The target is a TonB-dependent receptor from Tamlana, or possibly one domain of it, with this sequence: MKHFLIALSFVFTGTLFAQNSNTISGELFDAELENTPLAFAEVLIKETGEKTLTNAEGSFKLNATQNTDYTLVFSFAGYDNKEVSIKTASKGNKTLKVMLHAKTISFEDLAMALAKAENKTTTPNN

The starting binder is a helical minibinder of 69 residues: DPEKEMRIEIIILLLRISGRLLVFYIRLHHRLKKAGAPEEFVEAAQDMIEYYSESIEELAELLEEVEAQ

This is the structural model for those sequences.
């Protein structure tokens, strides 16, 4: 499956990089299917209120200040939110691998409910 | 440029919707295969995976074009 991170991640990360190149990056996956990325999920920096999106590969990248505490809130529709607290080092980059769990009422459950409703009308959609 | 920003917001919304649907069909495909569902349902789920993968690719290219204007 050929997918390009390019458009969204490329655009949002094309701004100024912070001095000293401290970077928080990571990947966001489905907890049940561990190789399935969560594309275009929201990553919120609680301390600043700034938001970014994961790309098609589930990847995100944030500029950060060294030796600073950050709280990241990961959100994806139909999944439980997750908070991750991190502290950037005096040097080097921080890389995260984050898993989100689908809520009890997942999009799959909703799709099954919608399919049940469609069976009462007539022709199924293609 | 307010029109440019609106177009960007719409494309991003479509990307978020497409990303969510892509994950939905990946999970459906996996469960159908595991349950031993008839091949036509497995193939239909795979077709939807390919559809939303391609849609994301096209929307991402469009976003790049709009942002370059």
């Amino acid at each position: 499956m050929k997918h390009f991170l390019i458009a969204l991640s490329f655009v949002f990360t094309g701004t100024l990089f912070a001095q000293n190149s401290n970077t928080i990056s990571g990947e966001l996956f489905d907890a049940e299917l561990e190789n399935t990325p969560l594309a275009f999920a929201e990553v919120l920096i609680k301390e600043t209120g700034e938001k970014t999106l994961t790309n098609a590969e589930g990847s995100f990248k944030l500029n950060a200040t060294q030796n600073t505490d950050y709280t990241l809130v990961f959100s994806f529709a139909g999944y439980d939110n997750k908070e991750v607290s991190i502290k950037t080092a005096s040097k080097g980059n921080k890389t995260l691998k984050v898993m989100l769990h689908a809520k009890t009422i997942s999009f799959e459950d909703l799709a099954m409910a919608l399919a049940k409703a469609e069976n009462k009308t007539t022709t199924p959609n293609n | 440029d307010p029109e440019k920003e609106m177009r960007i917001e719409i494309i991003i919304l479509l990307l978020r919707i497409s990303g969510r649907l892509l994950v939905f069909y990946i999970r459906l495909h996996h469960r159908l295969k595991k349950a031993g569902a008839p091949e036509e349902f497995v193939e239909a789920a795979q077709d939807m995976i390919e559809y939303y993968s391609e849609s994301i690719e096209e929307l991402a290219e469009l976003l790049e074009e709009v942002e370059a204007q």

The site is built from strands and loops of the target. Its hydrophobic part includes F40 and L53 in strands and L33, L38, F76 and A77 in loops, while D30 and E32 supply negative charge. Helix 1 of the binder lies across this surface, with L15, R16, R20 and V23 against hydrophobic residues, I26 on target T36 and H30 on target L33. Binder R27 and R31 form salt bridges to the acidic residues, and I56 reaches target F40 from helix 2. All structures and effects on binding described here are computed predictions rather than measurements. Each design makes one mutation in the parent sequence, meaning the best sequence found up to that point.

The first design carries G19A, and computed binding goes up. Glycine at this position in helix 1 only grazes target A39, F40 and F76, whereas the methyl group of alanine rests against A39. The binder shifts, and its R16 gains a hydrogen bond to the backbone of target F40. Alanine probably fills a small gap, and it may also steady the helix. G19A enters the parent sequence.

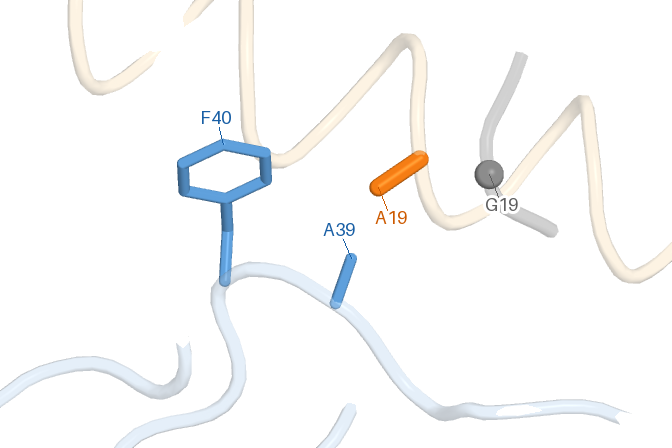
G19A beside target A39 and F40, with the old side chain in gray, the new one in orange and target residues in blue. Each close-up shows one of several predicted models, with close polar atoms joined by dashes; only those that persist from model to model count as bonds in the text.

With I12L, the design is predicted to bind worse. Both isomers make only glancing contact with target L53, but the binder moves and its R16 loses the hydrogen bond to the target F40 backbone. The shape of this peripheral side chain may therefore matter through the way it seats helix 1. I12 is retained.

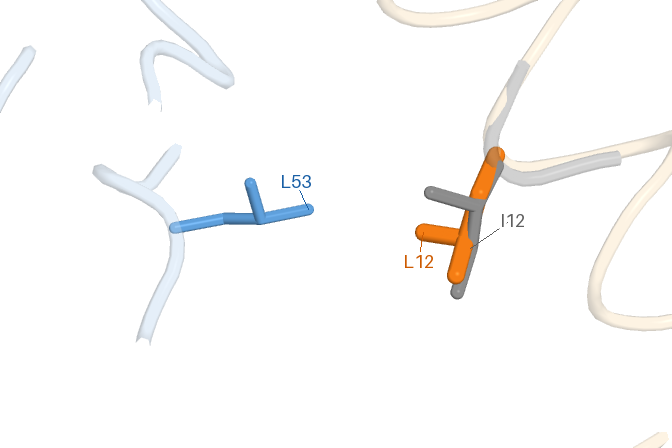
I12L shown with target L53.

H30I sends computed binding down. Isoleucine lies against target L33 just as histidine does, although the binder settles in a different position. A more hydrophobic partner might seem to suit a leucine, and the contacts do not explain why it fares worse.

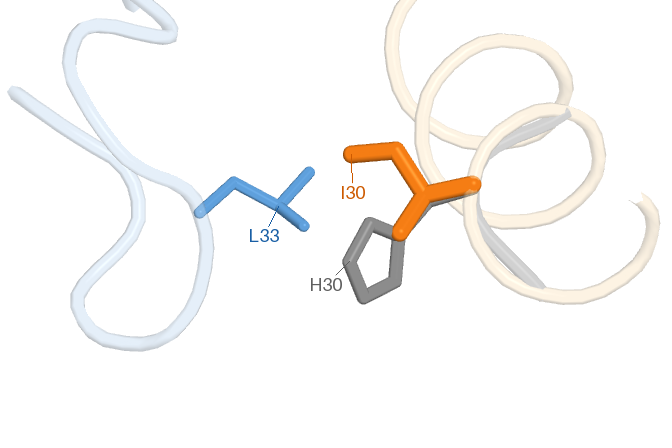
H30I and target L33, with the old binder superimposed on the new pose.

The R31E design is predicted to bind far worse. In the parent sequence, this helix 1 arginine forms a salt bridge with target E32; with glutamate, the binder can no longer be placed reliably on the target. The likely cause is the charge reversal, which replaces an attractive pair with carboxylates that repel each other.

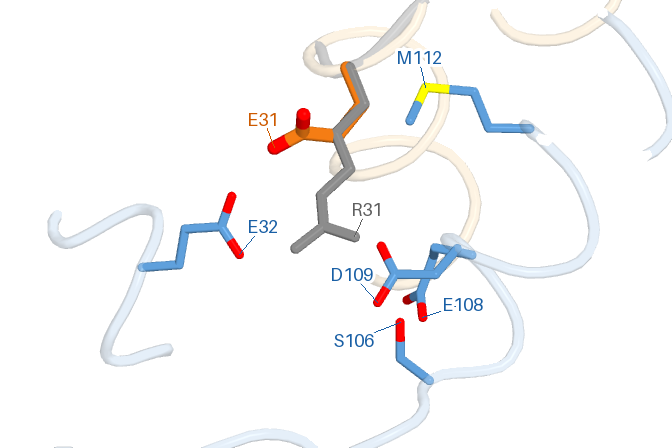
R31E overlaid on the earlier pose, with target residues including E32, E108 and D109.

Computed binding falls with R16H. The arginine makes a hydrogen bond to the backbone of target F40 and lies against target L53. Histidine also bonds to that backbone, but leans on F40 in place of L53. The hydrogen bond alone thus seems insufficient, and the length or charge of arginine may contribute as well.

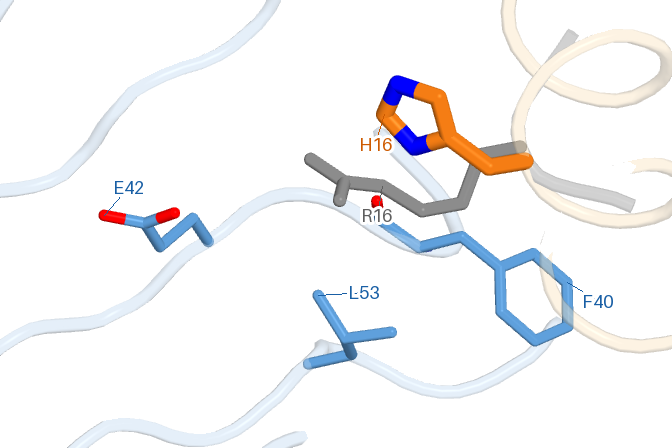
R16H among target F40, E42 and L53.

L32V leaves computed binding essentially unchanged. Neither leucine nor valine at this helix 1 position keeps a consistent contact with the target, which may explain the tolerance. The binder does shift, and its R16 comes away from target L53, suggesting that this contact is not decisive by itself. The mutation is not carried forward.

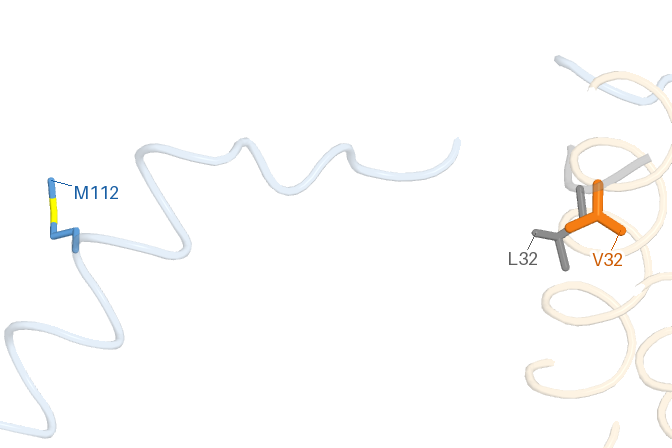
L32V shown with target M112.

After V23P, computed binding drops steeply. Valine sits in the middle of the binding face of helix 1, nestled against target T36, L38 and F76, and the proline design has no dependable bound arrangement. Proline lacks the amide hydrogen needed for helical hydrogen bonding, so it probably distorts the helix that presents most of the interface.

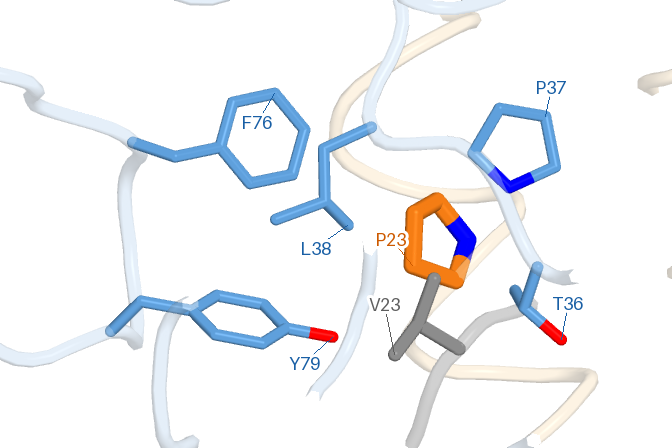
V23P with target T36, P37, L38, F76 and Y79.

At the same position, V23I is predicted to bind worse. Isoleucine reaches the same target residues, T36, L38 and F76, but the binder is displaced. A reasonable inference is that valine already fills the available space, so that an added carbon moves the helix without finding a new partner. V23 stays.

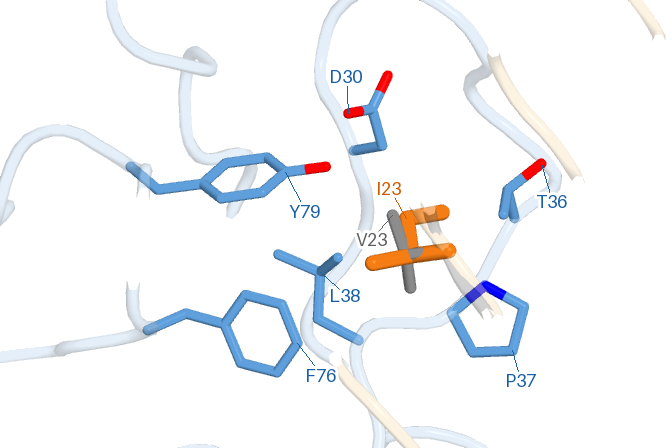
V23I near target T36, L38 and F76, with the old binder superimposed on the new pose.

R27N gives a design predicted to bind much worse. The arginine bridges to both D30 and E32 of the target and also rests on L33. Asparagine is neutral and much shorter, and the prediction finds no trustworthy placement for this binder. Losing both the charge and the reach toward the acidic patch is the probable reason.

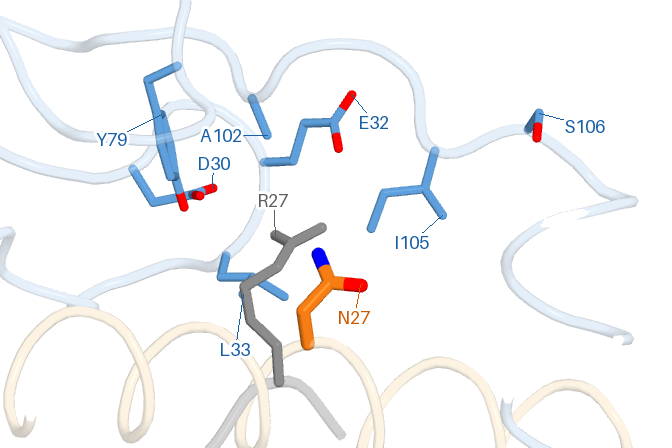
R27N with target residues including D30, E32 and L33.

The mutation F24L lowers computed binding. Although binder F24 meets target F107 in the starting complex, it has no persistent target contact in the current parent sequence. Leucine just brushes target I105, and the binder moves. These contacts offer no clear account of the loss.

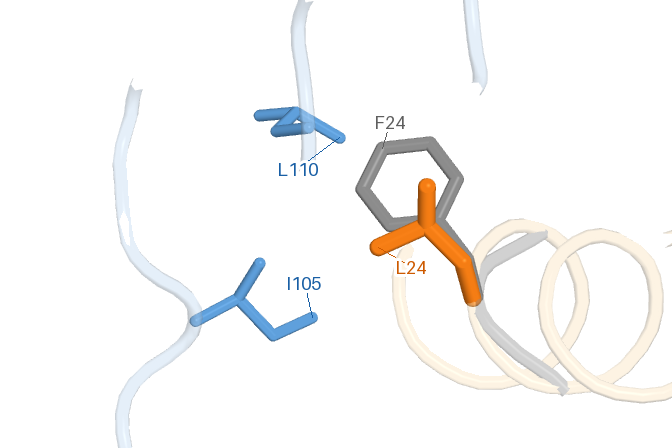
F24L with target I105 and L110, the old binder overlaid on the new pose.

For L15K, computed binding goes down sharply. Binder L15 lies against the aromatic ring of target F40, while the lysine design yields no well-defined complex. Placing a charged amino group against a nonpolar ring would cost it some of its hydration, which plausibly makes lysine a poor substitute here.

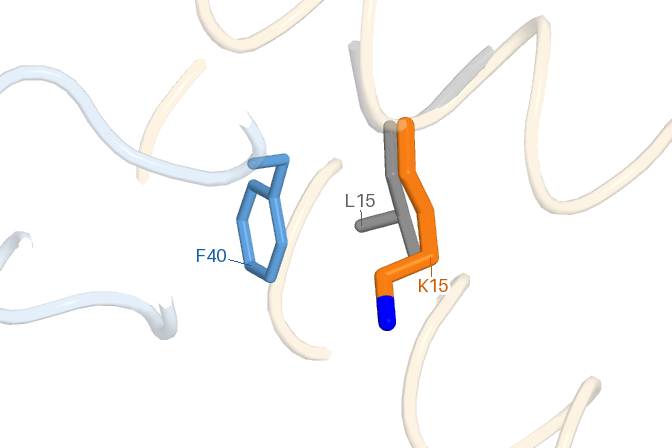
L15K beside target F40.

The L15V design is predicted to bind far worse than the parent sequence. Valine is hydrophobic like the leucine that covers target F40, yet the binder's position again becomes uncertain. Taken together, the two substitutions suggest that position 15 needs both nonpolar character and the reach and shape of leucine. Valine is shorter, and its branching near the backbone also suits a helix less well.

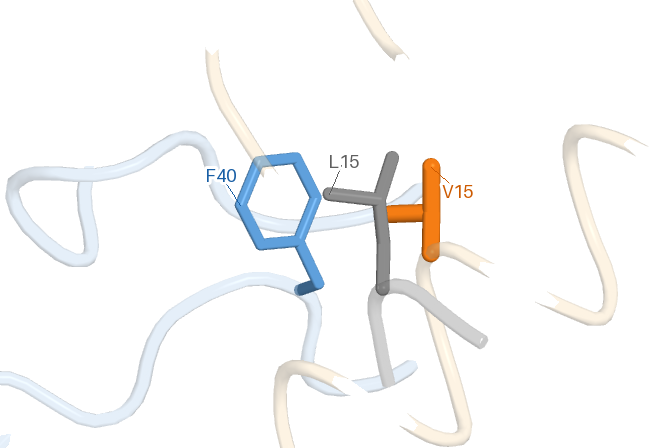
L15V beside target F40.

With R16E, computed binding declines. Glutamate only skims target F40 and L53, the hydrogen bond that arginine makes to the F40 backbone is gone, and the binder shifts. A carboxylate cannot stand in for arginine as a hydrogen bond donor, and it may also be unwelcome near target E42.

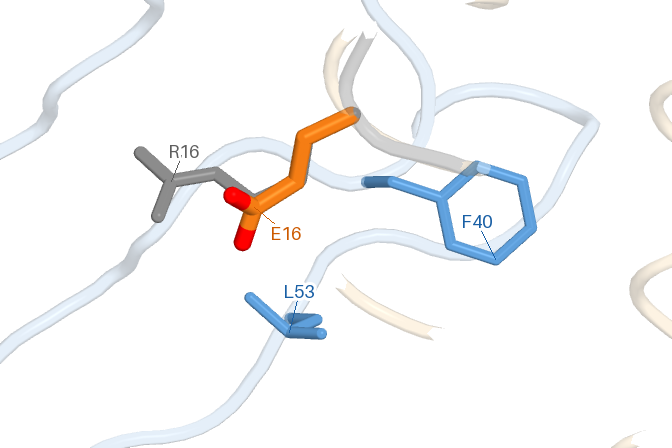
R16E with target F40 and L53, the old binder superimposed on the new pose.

R16V is predicted to bind worse. Valine makes only marginal contact with target F40 and L53, and its side chain cannot form the hydrogen bond. As the binder moves, its A19 gains contact with F40, evidently without making up the loss. Histidine, glutamate and valine all fall short here, which points to the combination of length, positive charge and hydrogen bond donation in arginine.

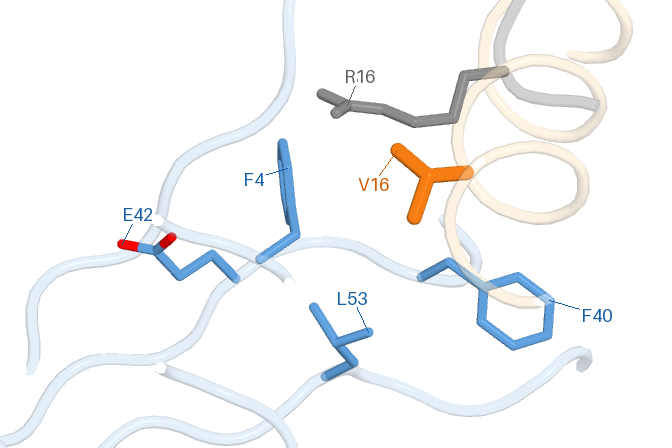
R16V with target residues including F40, E42 and L53.

I12E brings a large fall in computed binding. Isoleucine only grazes target L53, yet with glutamate no reliable complex is obtained. So light a contact does not explain the size of the effect, although a charge may be costly at the edge of the hydrophobic surface. As with I12L, the position appears more sensitive than its contacts imply.

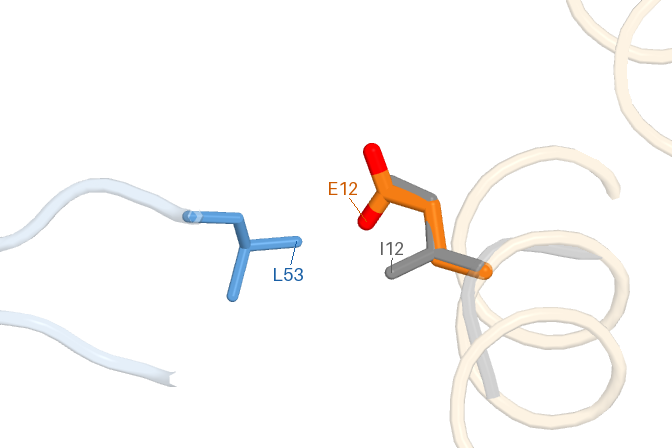
I12E overlaid on the earlier pose, with target L53.

The R20V design is predicted to bind better. Arginine at this helix 1 position lies on target F76 and A77 and makes a hydrogen bond to the A77 backbone. Valine gives up that bond but keeps both nonpolar contacts, and the binder shifts so that its R27 also meets target A102. This hydrophobic loop seems better served by a compact side chain than by a long, flexible, charged one. R20V joins G19A in the parent sequence.

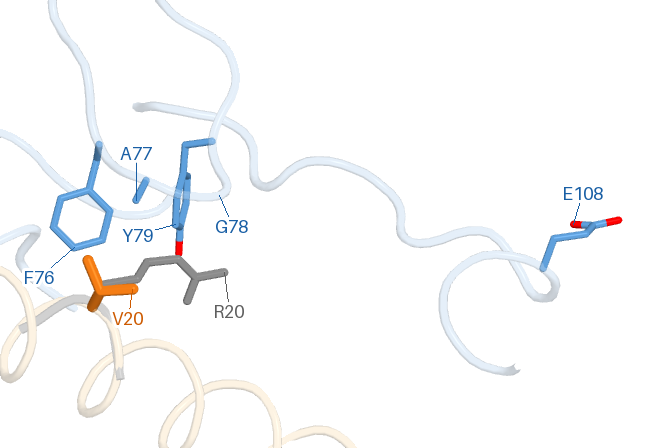
R20V with target residues including F76, A77 and Y79.

With A60L, computed binding goes up. Alanine at this helix 2 position has no lasting contact with the target, but the longer leucine reaches target F40. It probably helps to bury a ring that binder L15 and R16 already approach from helix 1. The mutation is kept.

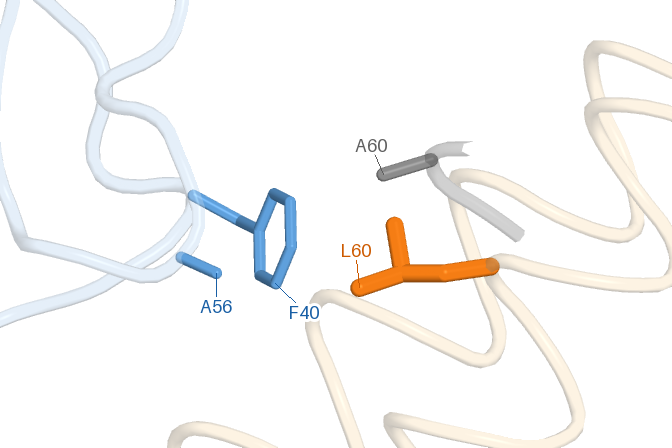
A60L with target F40 and A56.

The best design overall is G19A+R20V+A60L, which has a confidently modelled interface and is predicted to bind far better than the starting binder. Its sequence is: DPEKEMRIEIIILLLRISAVLLVFYIRLHHRLKKAGAPEEFVEAAQDMIEYYSESIEELLELLEEVEAQ

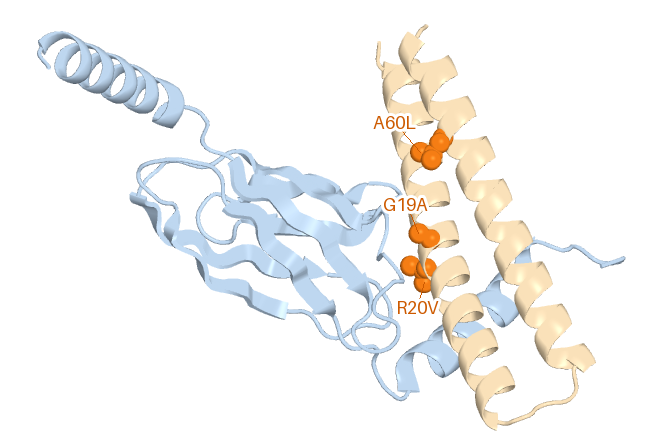
The whole final complex, with the target in pale blue, the binder in pale orange and the side chains changed by G19A+R20V+A60L as orange spheres.

For this target, the predictions favor a helix that fits closely over the hydrophobic surface and presents positive charge to the acidic patch. Target F40 is best met by leucines at binder positions 15 and 60, with arginine at 16 bonding to its backbone and lying against target L53. Compact nonpolar side chains suit the middle of the binding face: alanine at 19 on target A39, valine at 20 on target F76 and A77, and valine at 23 among target T36, L38, F76 and Y79. Farther along, binder I26 and H30 cover target T36 and L33, respectively, while arginine at 27 pairs with target D30 and E32, and arginine at 31 with E32.

The predictions weigh most heavily against proline at binder position 23, loss of the positive charge at 27 or its reversal at 31, lysine or the shorter valine at 15, and glutamate at 12. They also disfavor the replacements tried for R16 and H30, and even the conservative I12L, V23I and F24L. Added hydrophobicity is therefore not enough in itself: the predicted gains come from nonpolar side chains whose size appears to match the space at target A39, F40 and the F76–A77 loop.